Nanobody mutations against a DUF2750 domain-containing protein

The surface that this nanobody covers is a stretch of acid-rich loops and an adjoining helix on a DUF2750 domain-containing protein from Alteromonadaceae. All structures and binding effects described here are inferred by computation, not observed in experiments.

Target sequence, possibly one domain of the full protein: MTNKNDVIAQSDPQSRYLFFMQSAVDHQEIWILNDSDGCVMFNTDDEDCVPVWPSQEHAQAWAVDEWQDCEAKSIELKVWLERWTRGLEGDELAVVVFPNIEQEGYVMDPEELDAALRKKMNKQQSR

Starting nanobody sequence: QVQLVESGGGLVQAGGSLRLSCAASGRTFLIGRMGWFRQAPGKERDIVAAITILGGSTYYADSVKGRFTISRDNAKNTVYLQMNSLKPEDTAVYYCNAKSRRWSPGGPDDSWGQGTQVTVSS

Residues are numbered sequentially along each chain, not by an antibody scheme. At the start, nanobody Arg27, Arg33, Arg101 and Arg102 form salt bridges with target Asp37, Asp48, Glu66 and Asp35, respectively. Nanobody Trp103 lies against target Met41, Leu93 and the helix carrying Trp84. Each step mutates the baseline, the best design so far, and is compared with it.

Step 1. The Arg33Tyr + Arg101Tyr variant is predicted to bind far less well than the baseline. In the baseline, Arg33 in CDR1 pairs with target Asp48 and hydrogen-bonds to the Thr44 backbone, while Arg101 in CDR3 pairs with Glu66 and shares a backbone hydrogen bond with Met41. The variant cannot be placed reliably on the target. Removing two positive charges facing an acidic surface is a plausible cause, though their shares are unknown.

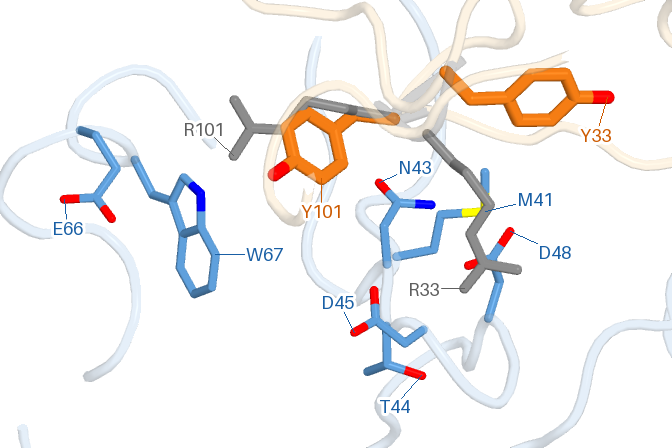
Arg33Tyr + Arg101Tyr near target Met41, Thr44, Asp48 and Glu66, with old side chains in gray, new ones in orange and target residues in blue. These views use one predicted model apiece and draw its polar contacts as dashes; the description keeps to bonds found in a majority of the models.

Step 2. The Arg27Gly + Arg33Leu variant's predicted affinity decreases. Neither replacement can keep the CDR1 salt bridges to target Asp37 and Asp48, and the modelled binding mode becomes uncertain. Lost charge pairing may again be responsible, but neither mutation is tested alone.

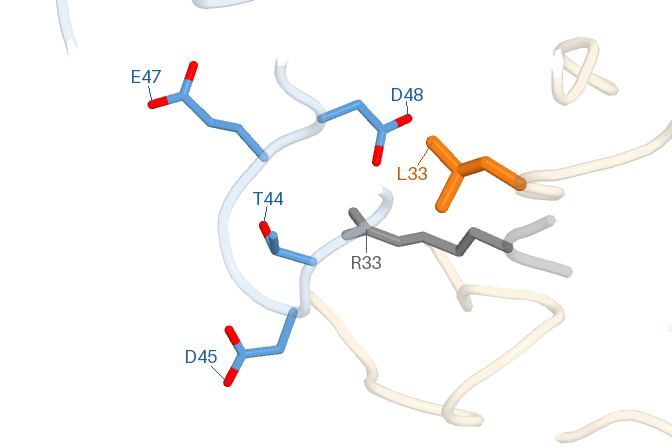
Arg33Leu near target Thr44, Asp45 and Asp48.

Step 3. Arg27Tyr + Leu30Asp is expected to make little difference to binding. Tyr27 trades the salt bridge with target Asp37 for a hydrogen bond, and Asp30 puts a like charge where leucine touched that same residue. Nanobody Arg102 gains contact with target Cys39, while Arg101 loses its bridge to Glu66. This part of CDR1 seems tolerant, and the baseline stays.

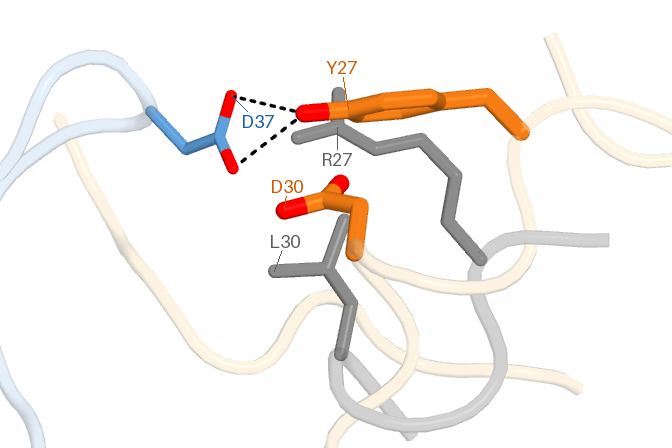
Arg27Tyr + Leu30Asp beside target Asp37.

Step 4. For Phe29Tyr, the predicted binding outlook is positive. This CDR1 ring only grazes target Asp37, both before and after. A hydroxyl may suit the polar surroundings, but the contacts do not explain the gain. Tyr29 enters the baseline.

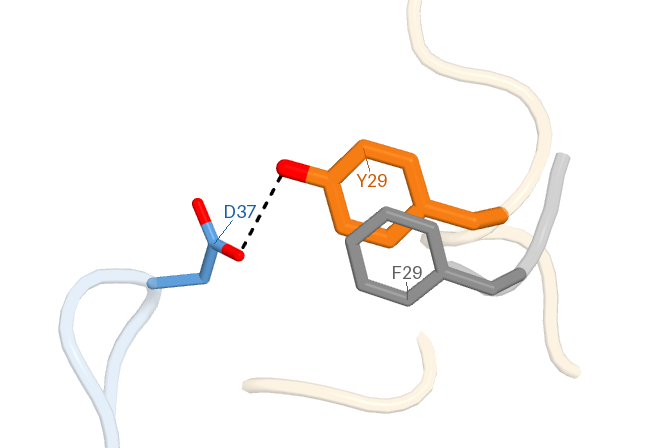
Phe29Tyr beside target Asp37.

Step 5. The Arg101Phe variant underperforms the baseline in predicted binding. The backbone hydrogen bond to target Met41 survives, and it is the only steady contact Arg101 makes in this baseline. Elsewhere, nanobody Arg33 loses its bond to the target Thr44 backbone. The cost may come from that shift or from reduced attraction to the acidic surface.

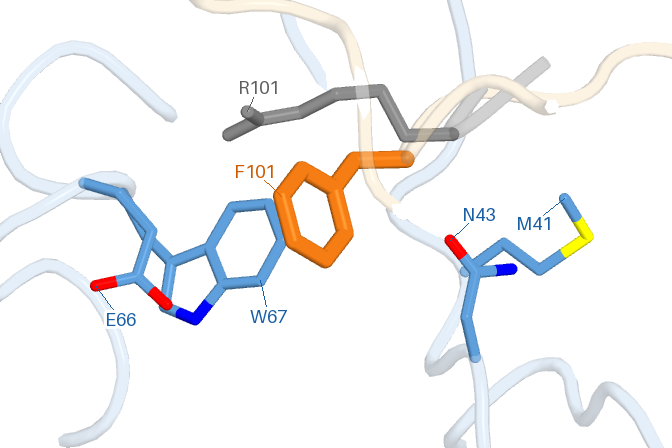
Arg101Phe near target Met41, Asn43, Glu66 and Trp67.

Step 6. With Arg102Ser, predicted affinity falls. The CDR3 arginine lies along target Asp35, Asp37, Gly38 and Val40 and forms a salt bridge with Asp35, whereas the short serine keeps only Gly38. Nanobody Arg101 takes over the bridge, Arg27 bonds to target Ser36 and Leu54 meets Trp67, but Pro105 leaves Trp84. These rearrangements apparently cannot replace the arginine.

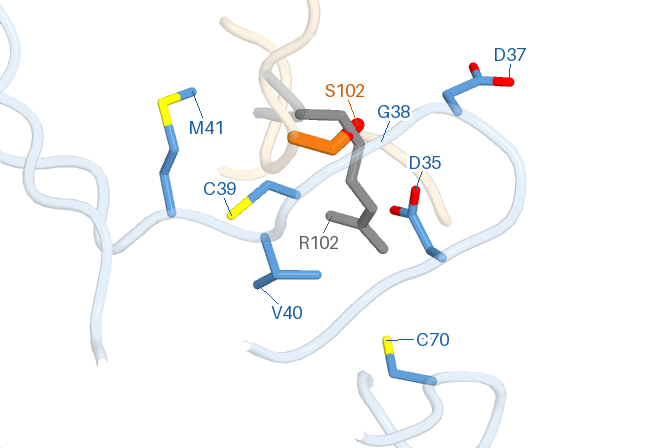
Arg102Ser near target Asp35, Asp37, Gly38 and Val40.

Step 7. Asp109Tyr is predicted to improve binding. The CDR3 aspartate has no consistent partner, while tyrosine rests against target Met41, Asp91 and Leu93 and hydrogen-bonds to Asp48. The gain likely comes from covering nonpolar surface and removing a negative charge near target acids. Although nanobody Arg101 loses its backbone bond to Met41, Tyr109 is carried forward.

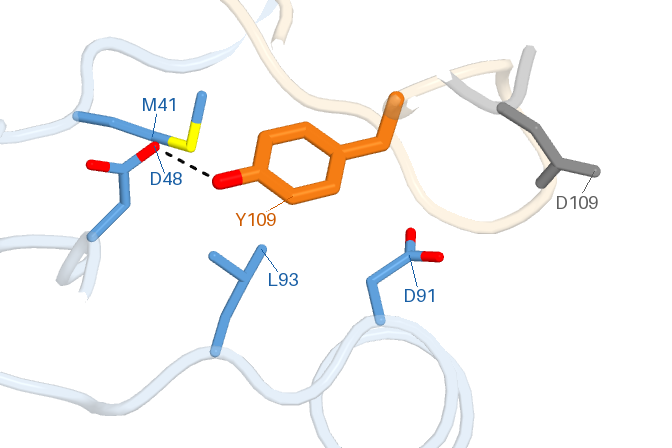
Asp109Tyr among target Met41, Asp48, Asp91 and Leu93.

Step 8. For Tyr59Leu, the computed binding outlook is neutral. The CDR2 tyrosine brushes target Asp45, and leucine sits against Asp46 instead. A nonpolar side chain presumably gains little from meeting an aspartate here. Tyr59 stays.

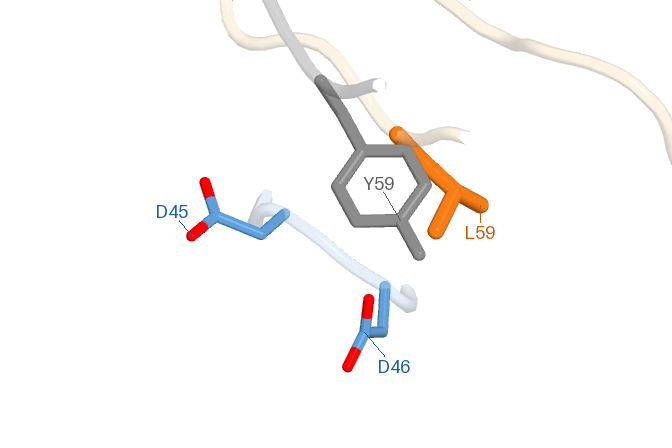
Tyr59Leu beside target Asp45 and Asp46.

Step 9. The Arg102Thr variant is expected to fall far short of the baseline in binding. Threonine has neither the charge to pair with target Asp35 nor the length to lie along the loop through Val40. No dependable bound arrangement emerges, which suggests that the arginine helps anchor the nanobody.

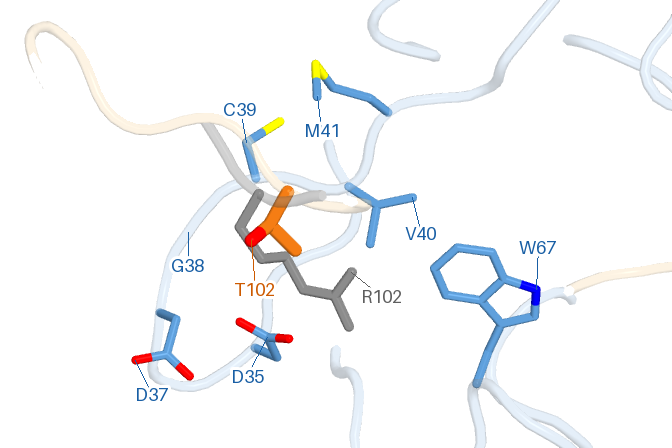
Arg102Thr near target Asp35, Asp37, Gly38 and Val40.

Step 10. With Arg102Ser, now on the Tyr109 baseline, predicted affinity drops sharply. The arginine's salt bridge and loop contacts are given up again, and this time the complex cannot be modelled with confidence. The added tyrosine evidently does not make Arg102 dispensable.

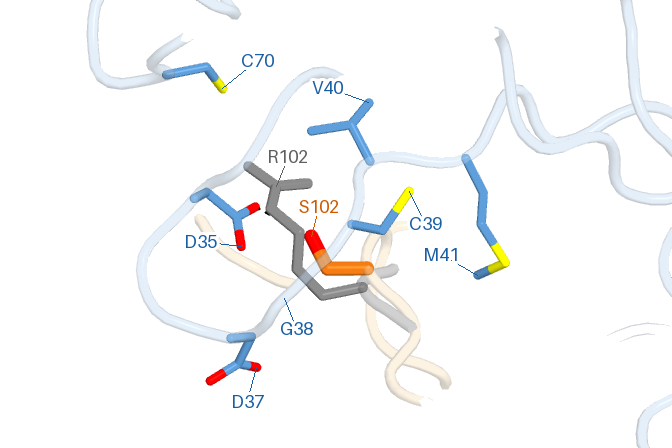
Arg102Ser near target Asp35, Gly38, Cys39 and Val40.

Step 11. Tyr29Pro is predicted to leave binding about the same. Proline gives up the tyrosine's glancing contact with target Asp37, while nanobody Arg101 gains a salt bridge to that residue. The aromatic ring therefore seems inessential in this background, but without a gain Tyr29 stays.

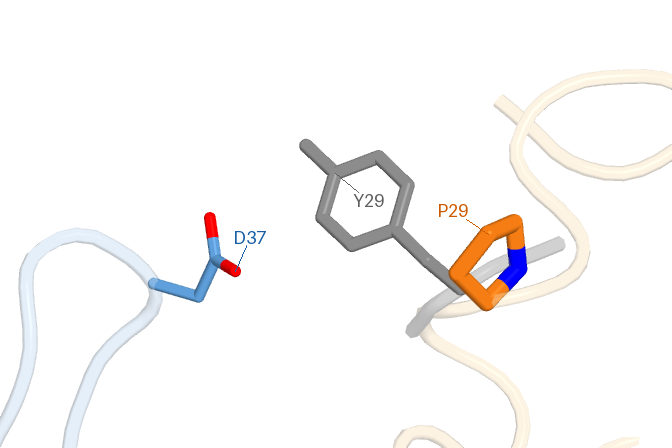
Tyr29Pro beside target Asp37.

Step 12. For Gly32Ile, the predicted binding outlook is neutral. Isoleucine in CDR1 makes a fuller contact with target Asn43, which glycine only skims, and nanobody Tyr29 now touches and hydrogen-bonds to Asp37. However, nanobody Arg33 loses its bond to the target Thr44 backbone. These changes may cancel, and Gly32 is retained.

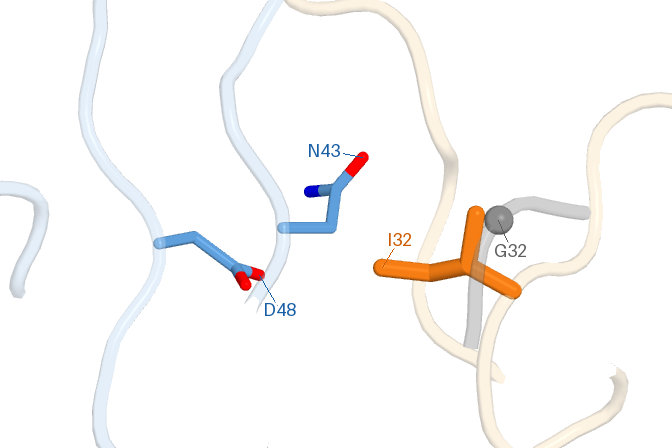
Gly32Ile near target Asn43 and Asp48.

Step 13. The Tyr29Arg + Arg102Gly variant trails the baseline by a wide margin in predicted binding. Arg29 gains a salt bridge with target Asp37, but Gly102 loses the one with Asp35 and makes only faint contact with the loop. Given the single mutations at 102, that position is the likelier cause. A new charge pair in CDR1 does not appear to compensate.

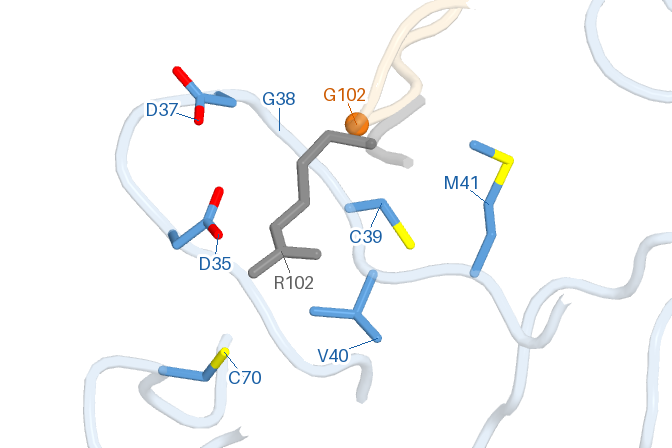
Arg102Gly near target Asp35, Asp37, Gly38 and Val40.

Step 14. The Arg33Lys + Thr52Ile variant's predicted affinity increases. Lysine keeps the salt bridge with target Asp48 and the bond to the Thr44 backbone, switches a second backbone partner from Asp45 to Asp46, and leans on Asn43. In CDR2, Ile52 covers target Asn43, Thr44 and Asp45, where threonine scarcely reached Asn43. Nanobody Leu54 also meets target Trp67, and Ser100 and Arg101 gain backbone bonds to Asn43 and Met41. A closer fit with the charge preserved may explain the gain, though neither mutation can take sole credit. Both enter the baseline.

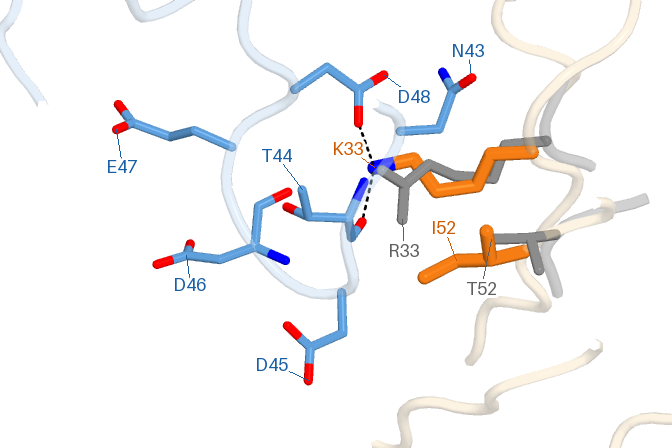
Arg33Lys + Thr52Ile along target Asn43, Thr44, Asp45, Asp46 and Asp48.

Step 15. Lys99His + Ser100Ile is expected to impair binding. In CDR3, His99 hydrogen-bonds to target Asp48, whereas lysine has only marginal contact with Asp48 and Asn43. Position 100 keeps its backbone bond to Asn43. The contacts do not account for the decline, although losing a positive charge near Asp48 could contribute. The baseline stays.

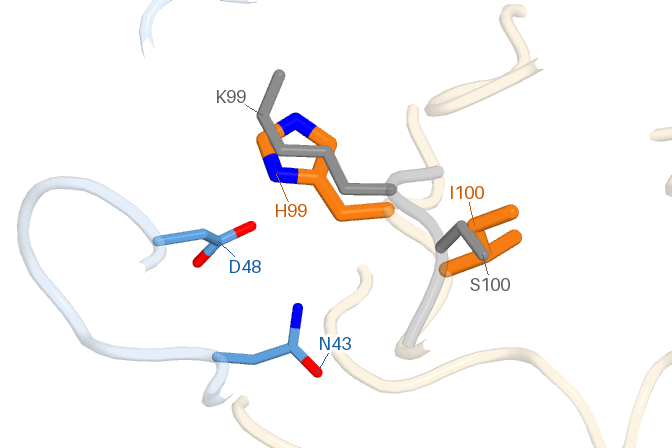
Lys99His + Ser100Ile near target Asn43 and Asp48.

Step 16. For Gly32Ile, now alongside Lys33 and Ile52, the predicted binding outlook is strongly negative. The isoleucine finds no lasting partner, and nanobody Lys33 loses its contact with target Asn43 and its bonds to the Thr44 and Asp46 backbone. Bulk that was tolerated in step 12 seems to disturb the closer fit around this loop.

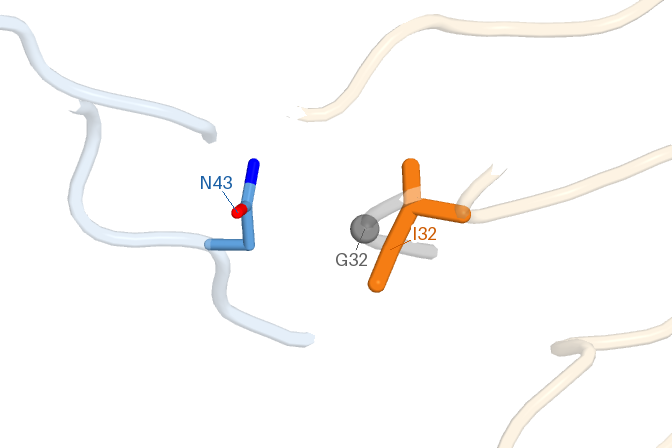
Gly32Ile beside target Asn43.

Step 17. The Arg101Asn variant is modelled to bind much less well than the baseline. The backbone bond to target Met41 persists, while nanobody Tyr109 no longer lies against target Asp48. That small change hardly explains so large a drop, and the lost positive charge may add to it.

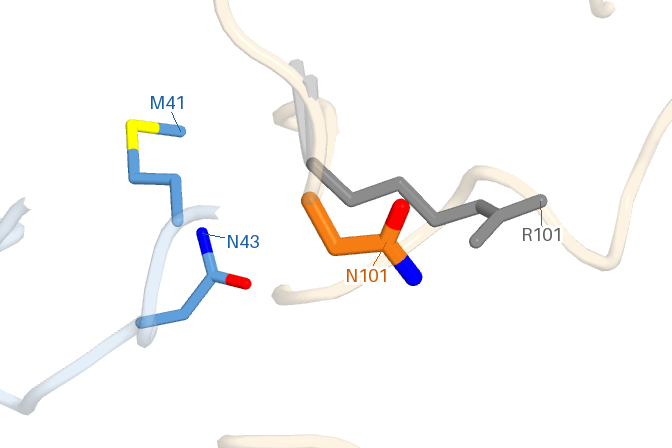
Arg101Asn near target Met41 and Asn43.

Step 18. The Ser100Leu + Arg101Asn variant's predicted affinity is maintained. Both positions keep their backbone bonds, to target Asn43 and Met41 respectively. Comparison with step 17 suggests that Leu100 offsets the cost of Asn101, for reasons the contacts do not reveal. A charge at 101 is thus not always needed. The baseline is unchanged.

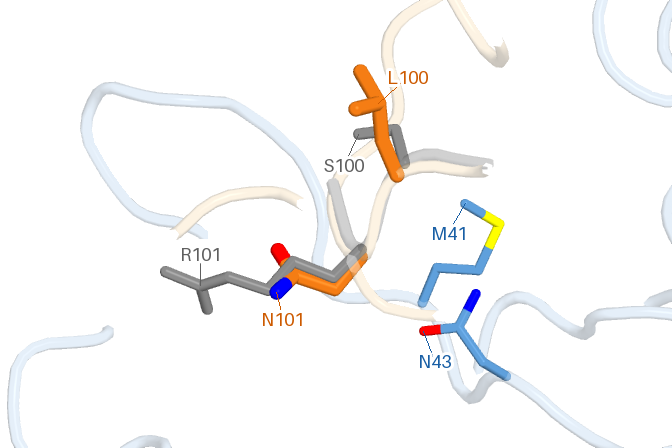
Ser100Leu + Arg101Asn near target Met41 and Asn43.

The best design is the step 14 variant, which carries Phe29Tyr + Arg33Lys + Thr52Ile + Asp109Tyr. It is predicted to bind far better than the starting nanobody, and its interface is modelled with confidence.

Final nanobody sequence: QVQLVESGGGLVQAGGSLRLSCAASGRTYLIGKMGWFRQAPGKERDIVAAIIILGGSTYYADSVKGRFTISRDNAKNTVYLQMNSLKPEDTAVYYCNAKSRRWSPGGPYDSWGQGTQVTVSS

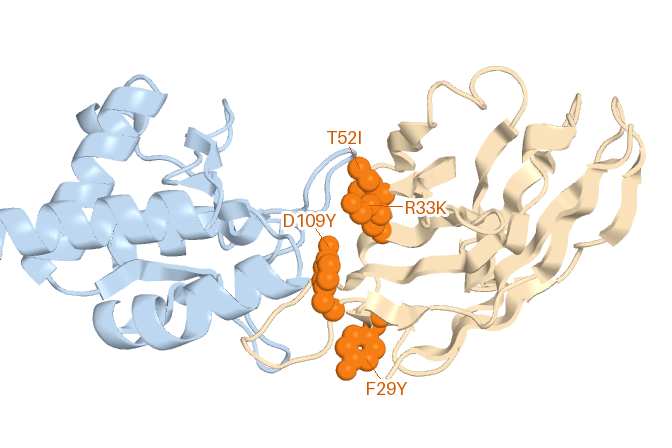
The whole final complex, with the target in pale blue, the nanobody in pale orange and the side chains that differ from the start as orange spheres.

Against this target, the predictions favor positive side chains that reach its acidic loops, supported by aromatic contacts beside the helix. Nanobody position 102 calls for the length and charge of arginine, paired with target Asp35. Position 109 favors tyrosine over aspartate, covering target Met41 and Leu93 while bonding to Asp48. Nanobody Trp103 spans target Met41, Trp84, Leu88 and Leu93, and Pro105 meets Trp84, though neither is tested by mutation.

Along target Asn43 to Asp48, the favored combination is lysine at nanobody position 33, isoleucine at 52 and glycine at 32. Positions 100 and 101 bond to the target through their backbones, yet their side chains matter and are best judged together. Positions 27, 29, 30 and 59 appear more tolerant, with tyrosine preferred to phenylalanine at 29.

The predictions argue against small, uncharged residues at 102, against replacing Arg101 alone with phenylalanine or asparagine, and against bulk at 32 once Lys33 and Ile52 are present. Removing the charge at 33 and the Lys99His + Ser100Ile pair are also disfavored, though that evidence comes only from double mutations.